Scientist: The target is an ArsR family transcriptional regulator from Caenispirillum bisanense.

Target sequence: MSMTGDPQTQVMADRLAALGHPTRITIVEHLAHCPEGLAVTALQEALGIPLSTLSHHLVKLVHCGIVSQHRNGRTLLCRVEAGVLADVSSRLSPAARPPDGEA

Starting nanobody, numbered sequentially along the chain: QVQLVESGGGLVRPGGSLRLSCAASGSTFSLYVMGWYRQAPGKQRELVARIAILGNTNYADSVKGRFTISRDNAKNAVYLQMNSLKPEDTAVYYCNAEVYTTRVSDYWGQGTQVTVSS

In silico complex, binder last:
Amino acid sequence: MSMTGDPQTQVMADRLAALGHPTRITIVEHLAHCPEGLAVTALQEALGIPLSTLSHHLVKLVHCGIVSQHRNGRTLLCRVEAGVLADVSSRLSPAARPPDGEA
Amino acid sequence: QVQLVESGGGLVRPGGSLRLSCAASGSTFSLYVMGWYRQAPGKQRELVARIAILGNTNYADSVKGRFTISRDNAKNAVYLQMNSLKPEDTAVYYCNAEVYTTRVSDYWGQGTQVTVSS
């Protein structure tokens, strides 16, 4: 009994829900200006919030694929997935929608 | 490149007030950690107040309760309200921006003189 049973619509809804918080929008905006990635500790210092608070927000962003984390030695780097942000934008703005056949 | 310009310094009597302003260049001001530092003659530069991206503040013990840092991201500005000024507050005050990327970069203004004297 779901009339929106399109899995891609549910993925989009989850991504929008994850972005529906001022702190998470700020995190994504900051990471978008640092495409090489930023260490979790540097992000914490810039935002000025407790590490446990930052970790809870990052978990939500990672779970929906907006942010990825990669270990580089002893450092955990956070990056925004530009392709995911582009998907969100194109779904909501038909003028920016990618050509047919795109995943 | 961030450019910072301070204003609002001057001469004031003990117990008086001043409000310092710092105008920052750039469209990403909301992503800067902003601060005020001061340097008296013959002394090292010291932190006065710092405001993080999400608004959390930190103050030197010597100014806590008397000084207030604030920011206005729409105007690309940071402020330092200085109340109950003492002769010991006499210094050149510098605006600072910390930009967090793959490395932390510091940017400084030229400074504004604050003199507290009878």

Colleague: All structures and effects on binding here come from computer prediction, not laboratory measurement.

Scientist: What does Thr101Ile do in the nanobody's CDR3?

Colleague: Computed binding goes down sharply. Thr101 only grazes the target's Cys34 and Leu38, and the mutant cannot be placed reliably. Such light contacts don't explain so large a loss.

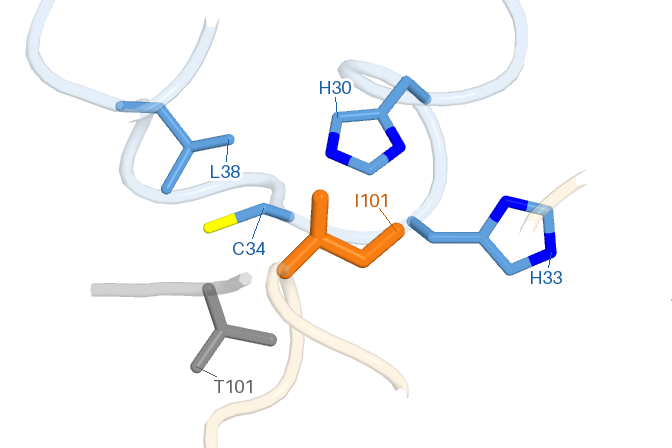
Thr101Ile near target His30, His33, Cys34 and Leu38, with the old side chain gray, the new one orange and target residues blue. These views use one predicted model apiece and draw its polar contacts as dashes; the discussion ignores those that don't recur across predictions.

Scientist: And the smaller Thr101Val?

Colleague: It too is strongly disfavored by the calculation, with no dependable pose. Valine has nearly threonine's shape, so the missing hydroxyl may matter more than size. The starting design remains the template.

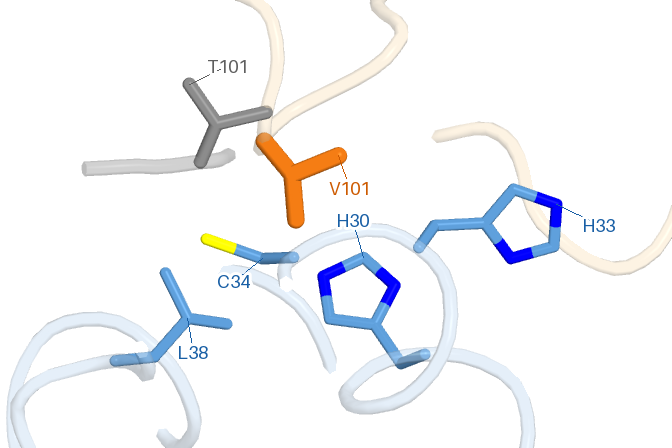
Thr101Val beside target His30, His33, Cys34 and Leu38.

Scientist: What about Asn56Ile in CDR2?

Colleague: The predicted effect is negative. Asn56 skims the target's Gly48, whereas isoleucine rests against Gly48 and Ile49. However, the binder's Leu54 loses its backbone hydrogen bond to target Leu47, so the added nonpolar contact may come at the cost of the loop's fit.

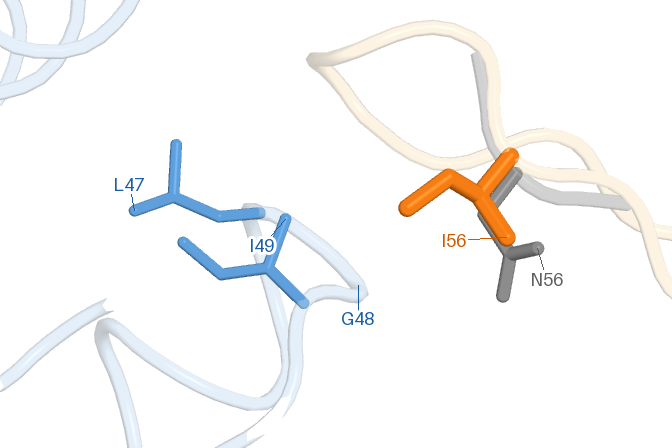
Asn56Ile with target Leu47, Gly48 and Ile49.

Scientist: How does Leu54His fare in the same loop?

Colleague: It is expected to reduce affinity greatly. Besides making that backbone bond, Leu54 nestles among the target's Thr26, Leu47 and Ile49. The mutant has no trustworthy pose, and a polar ring probably suits this largely hydrophobic patch poorly.

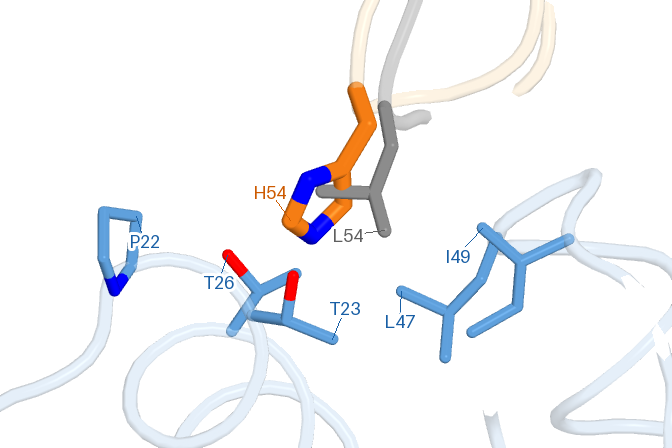
Leu54His with target Pro22, Thr23, Thr26, Leu47 and Ile49.

Scientist: What happens with Glu98Arg/Thr102Gly in CDR3?

Colleague: Computed binding goes up, and this mutant becomes the template. Neither residue at 98 holds a lasting contact with the target. Thr102 brushes target Cys34, Glu36, Gly37 and Leu38, while glycine brushes only the last two, and the binder's Tyr100 now reaches Leu38. Glycine may let the loop settle, or arginine may suit the target's nearby glutamates, but the two edits can't be separated.

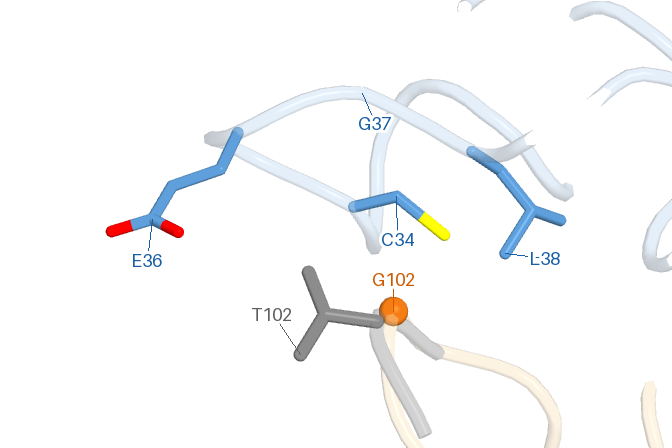
Thr102Gly with target Cys34, Glu36, Gly37 and Leu38.

Scientist: And Leu31Tyr/Tyr100His, spanning CDR1 and CDR3?

Colleague: The predicted effect is strongly negative. Leu31 lies against the target's Glu29, His30 and His33, and tyrosine there loses His30. Tyr100 covers target Leu38, Ala42, Glu45 and Ala46, with a backbone hydrogen bond to His30, and histidine keeps all but Ala42. The binder's Ile53 picks up target His30, evidently without compensating. Either edit could be responsible.

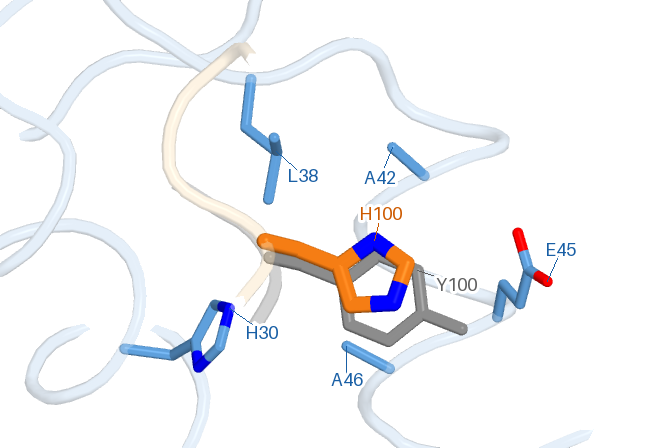
Tyr100His with target His30, Leu38, Ala42, Glu45 and Ala46.

Scientist: What does Leu31Phe/Thr101Tyr give?

Colleague: That pair is predicted to diminish binding. Phe31 keeps leucine's partners. Thr101 sits against the target's Cys34 in this template, and tyrosine extends to His30 and His33 as well, but the binder's Tyr100 loses target Leu38. Two added rings around the same histidines may crowd the site.

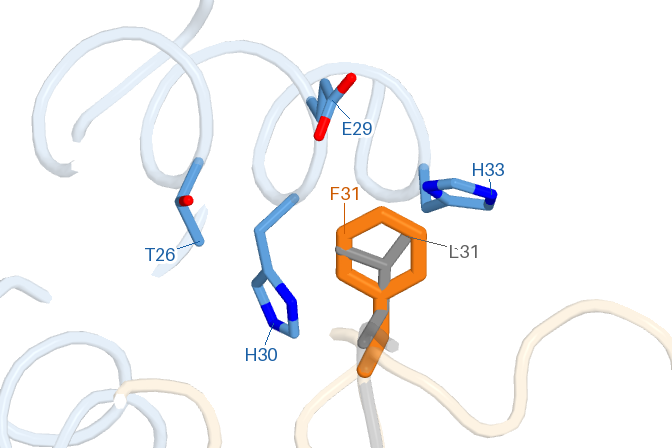
Leu31Phe with target Thr26, Glu29, His30 and His33.

Scientist: What if Gly102Ala adds just a methyl group?

Colleague: Computed binding is essentially unchanged, and the template keeps glycine. Alanine retains a faint touch on the target's Leu38 but not Gly37. The binder's Tyr100 loses Leu38 here too, so that contact alone seems not to decide the outcome.

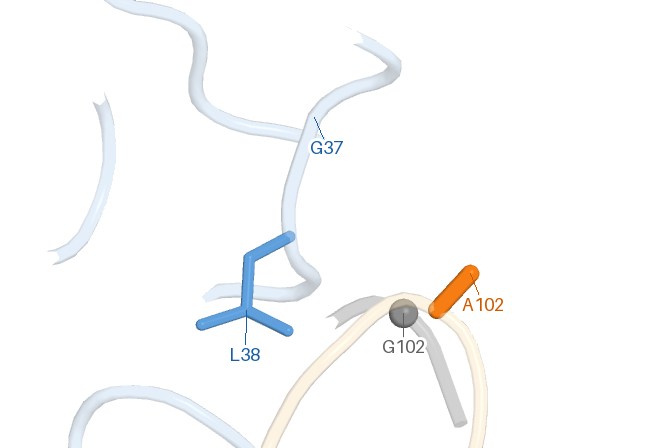
Gly102Ala with target Gly37 and Leu38.

Scientist: How about Val33Leu/Thr101Leu?

Colleague: The calculation disfavors it. In CDR1, Val33 rests on the target's Ala46, while the longer leucine meets Glu45 instead. Leu101 adds target His33 to Cys34, and the binder's Tyr100 gains a hydrogen bond to Glu45. Trading a small nonpolar partner for a charged one may hurt at 33, though every replacement of Thr101 so far also comes with a predicted loss.

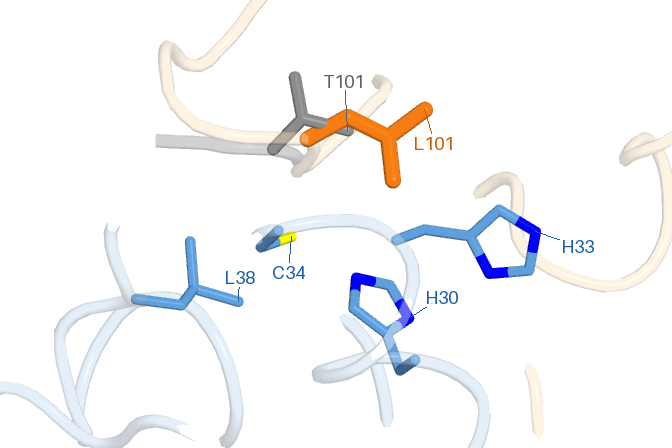
Thr101Leu with target His30, His33, Cys34 and Leu38.

Scientist: What does Ile53Phe do in CDR2?

Colleague: It is expected to reduce affinity severely. Ile53 fits against the target's Ala46 and Leu47, and its backbone hydrogen-bonds to that of Ala46. The mutant finds no convincing placement, perhaps because the ring is too bulky where the backbones approach so closely.

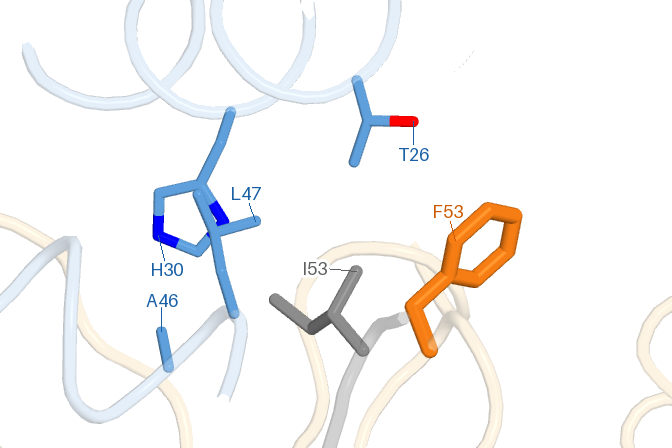
Ile53Phe, laid onto the template's pose, with target Thr26, His30, Ala46 and Leu47.

Scientist: And Tyr100Lys?

Colleague: Computed binding goes down steeply. Lysine forms a salt bridge with the target's Glu45 and keeps Ala42, but gives up Leu38, Ala46 and the backbone bond to His30. Target His30 also swaps the binder's Leu31 for Ile53. An exposed salt bridge competes with water and may repay little of that disruption.

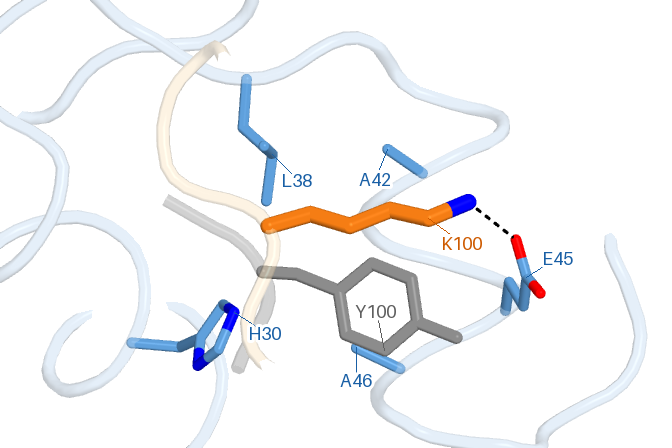
Tyr100Lys with target His30, Leu38, Ala42, Glu45 and Ala46.

Scientist: What comes of Thr28Val/Leu54Gly?

Colleague: The pair is predicted to diminish binding greatly. In CDR1, Thr28 leans on the target's His33, which valine hardly reaches. Gly54 loses target Leu47 and Ile49, including the backbone bond, and only skims Thr26. The binder's Ala52 and Ile53 gain contacts, while Asn56 loses target Gly48. Removing leucine's hydrophobic bulk is a plausible cause, though it isn't isolated.

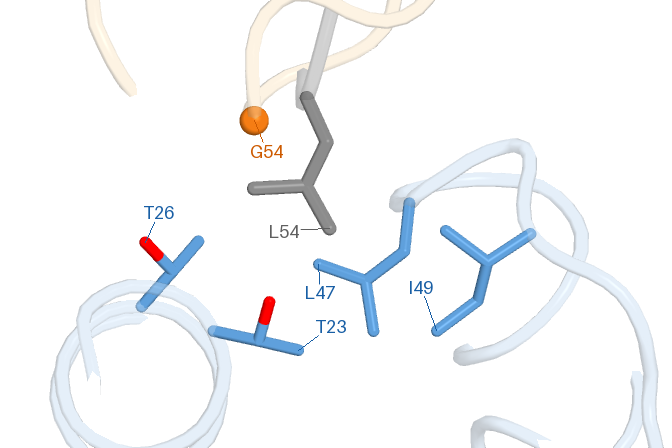
Leu54Gly with target Thr23, Thr26, Leu47 and Ile49.

Scientist: What about Ala52Tyr in CDR2?

Colleague: It is predicted to boost binding, and it joins the template. Alanine only grazes the target from Glu45 to Gly48, whereas tyrosine lies against Ala46, Leu47 and Gly48, probably filling spare room at the end of that helix.

The loop's other contacts shift too. Ile53 gains target Thr26, and Leu54 gains Thr23 while losing Ile49 and its backbone bond to Leu47. Asn56 stops leaning on target Gly48 and hydrogen-bonds to the Leu47 backbone. Leu54's bond is apparently replaceable.

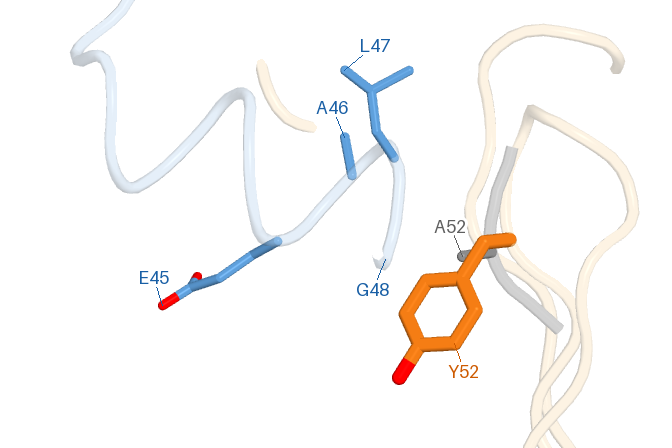
Ala52Tyr with target Glu45, Ala46, Leu47 and Gly48.

Scientist: How does Leu31Arg compare with this template?

Colleague: The predicted effect is neutral, so leucine stays. Arginine keeps the target's His30 and His33 and hydrogen-bonds to His33, but loses Glu29 despite their opposite charges. The binder's Thr28 also loses His33, so gains and losses may cancel.

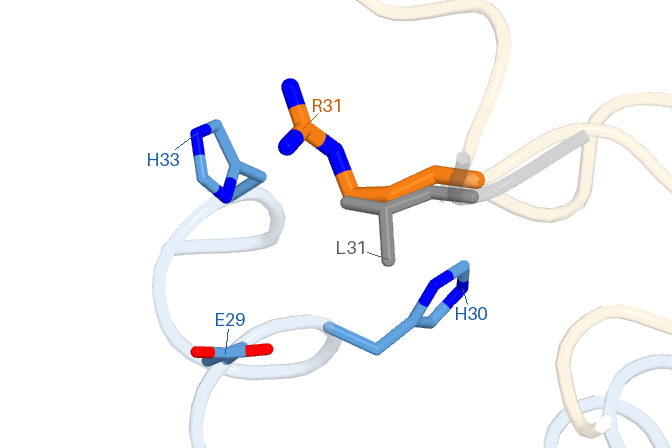
Leu31Arg with target Glu29, His30 and His33.

Scientist: And Leu54Pro/Gly102Asn?

Colleague: Computed binding goes down. Of leucine's target partners Thr23, Thr26 and Leu47, proline keeps only Leu47, and Asn102 makes no persistent contact. The binder's Thr28, Leu31 and Ile53 lose target His33, His30 and Thr26, respectively. This fits a need for leucine's nonpolar reach at 54, although Asn102 may contribute.

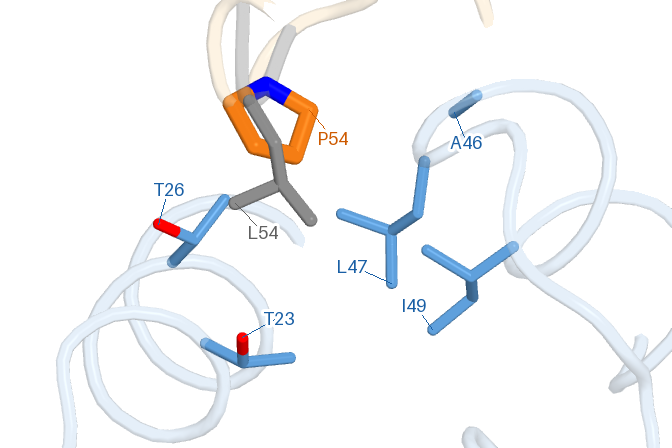
Leu54Pro with target Thr23, Thr26, Ala46, Leu47 and Ile49.

Scientist: What does Leu31Trp/Tyr52Pro do?

Colleague: Its predicted effect is negative. On the target, Trp31 retains only His33 and Pro52 only Gly48. The binder's Leu54 and Gly55 gain backbone bonds to target Leu47, but Asn56 loses its bonds to the Leu47 and Gly48 backbone, and Ile53 loses Thr26. Both edits shed contacts, so either may account for the decline.

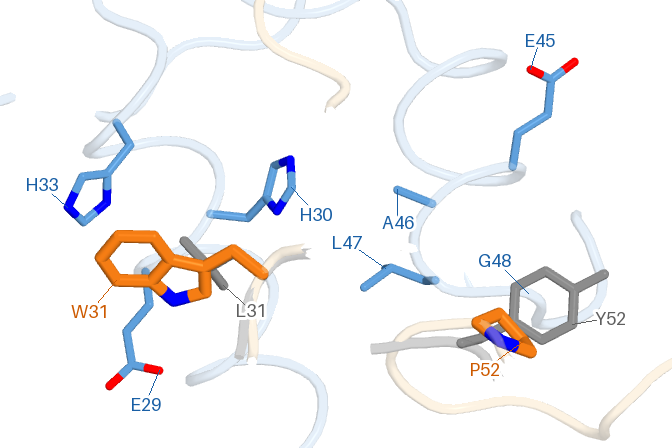
Leu31Trp/Tyr52Pro with target Glu29, His30, His33, Glu45, Ala46, Leu47 and Gly48.

Scientist: What about Val33Ile?

Colleague: It is expected to reduce affinity. Both residues rest on the target's Ala46, so the contacts don't explain the difference. Together with the Leu33 mutant, it hints at little room beyond valine.

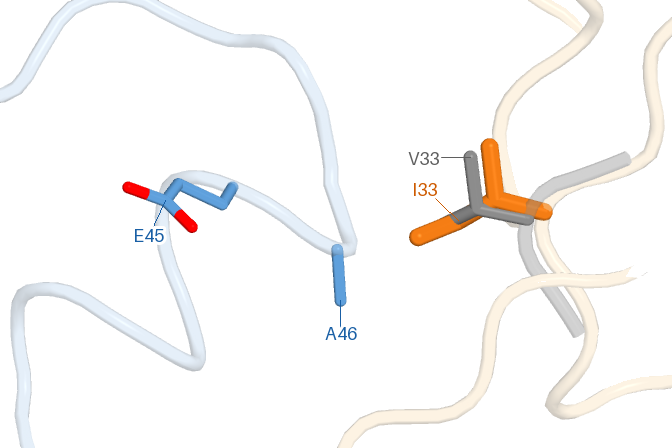
Val33Ile with target Glu45 and Ala46.

Scientist: And Ser30His/Tyr100Phe?

Colleague: Computed binding holds about level, and the template stands. In CDR1, serine scarcely meets the target's Glu29, while histidine presses against it and forms a hydrogen bond. Phe100 keeps the backbone bond to target His30 and trades Leu38 for closer contact with that histidine. The binder's Arg98 also gains a salt bridge to target Glu45. Tyrosine's hydroxyl looks dispensable, unless the new polar contacts mask its loss.

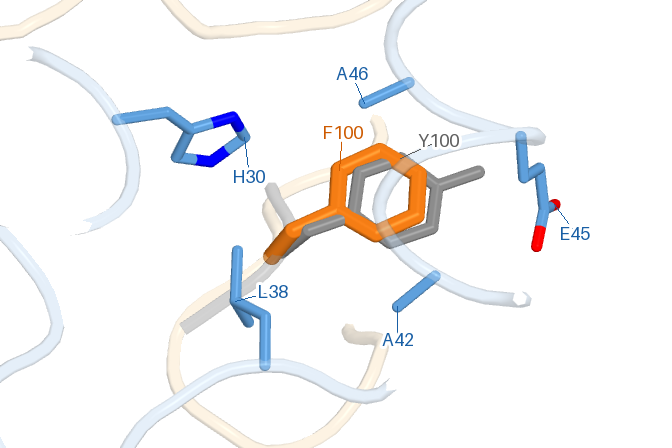
Tyr100Phe with target His30, Leu38, Ala42, Glu45 and Ala46.

Scientist: What does Tyr100Asn give?

Colleague: Predicted binding is about the same, and tyrosine stays. Asparagine keeps only the target's Ala42, and the binder's Thr28 loses target His33. The contacts don't explain this tolerance, but it argues against needing a ring at 100, and against blaming lysine's result on lost contacts alone.

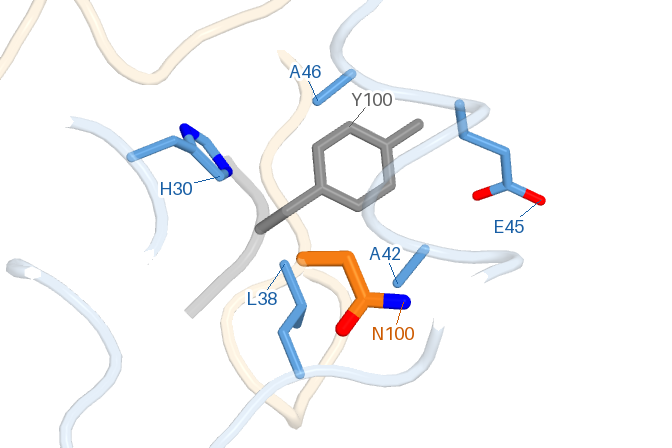
Tyr100Asn with target His30, Leu38, Ala42, Glu45 and Ala46.

Scientist: Which design is best overall?

Colleague: The template carrying Ala52Tyr/Glu98Arg/Thr102Gly. Its computed binding is far better than the starting design's, though the predicted interface is only moderately confident.

Final sequence: QVQLVESGGGLVRPGGSLRLSCAASGSTFSLYVMGWYRQAPGKQRELVARIYILGNTNYADSVKGRFTISRDNAKNAVYLQMNSLKPEDTAVYYCNARVYTGRVSDYWGQGTQVTVSS

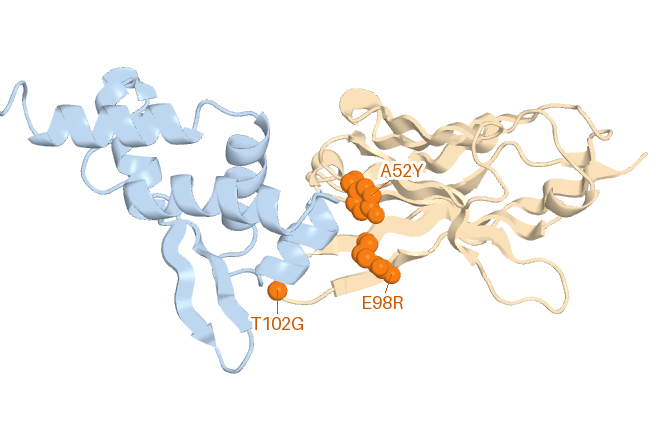
The final complex, with the target pale blue, the binder pale orange and side chains that differ from the start as orange spheres.

Scientist: So what does this target want from a binder?

Colleague: The predictions favor a close CDR2 fit around the target's Ala46, Leu47 and Gly48, extending to Thr23 and Thr26. That means a large aromatic like tyrosine at binder position 52, aliphatic Ile53 and Leu54, and polar Asn56 to bond with the target's backbone. In CDR1, they favor compact Val33 against target Ala46, with Thr28 on His33 and leucine or arginine at 31 over His30 and His33.

In CDR3, Tyr100 spans target His30, Leu38, Ala42, Glu45 and Ala46, though neutral asparagine is tolerated, as is phenylalanine alongside Ser30His. The calculation favors keeping Thr101 and pairing Arg98 with a small residue at 102.

It disfavors lysine at 100, hydrophobic replacements at 56 or 101, extra bulk at 33 or 53, and histidine at 54. Shorter residues at 54, aromatics at 31 and histidine at 100 are also suspect, though they appear only in paired edits.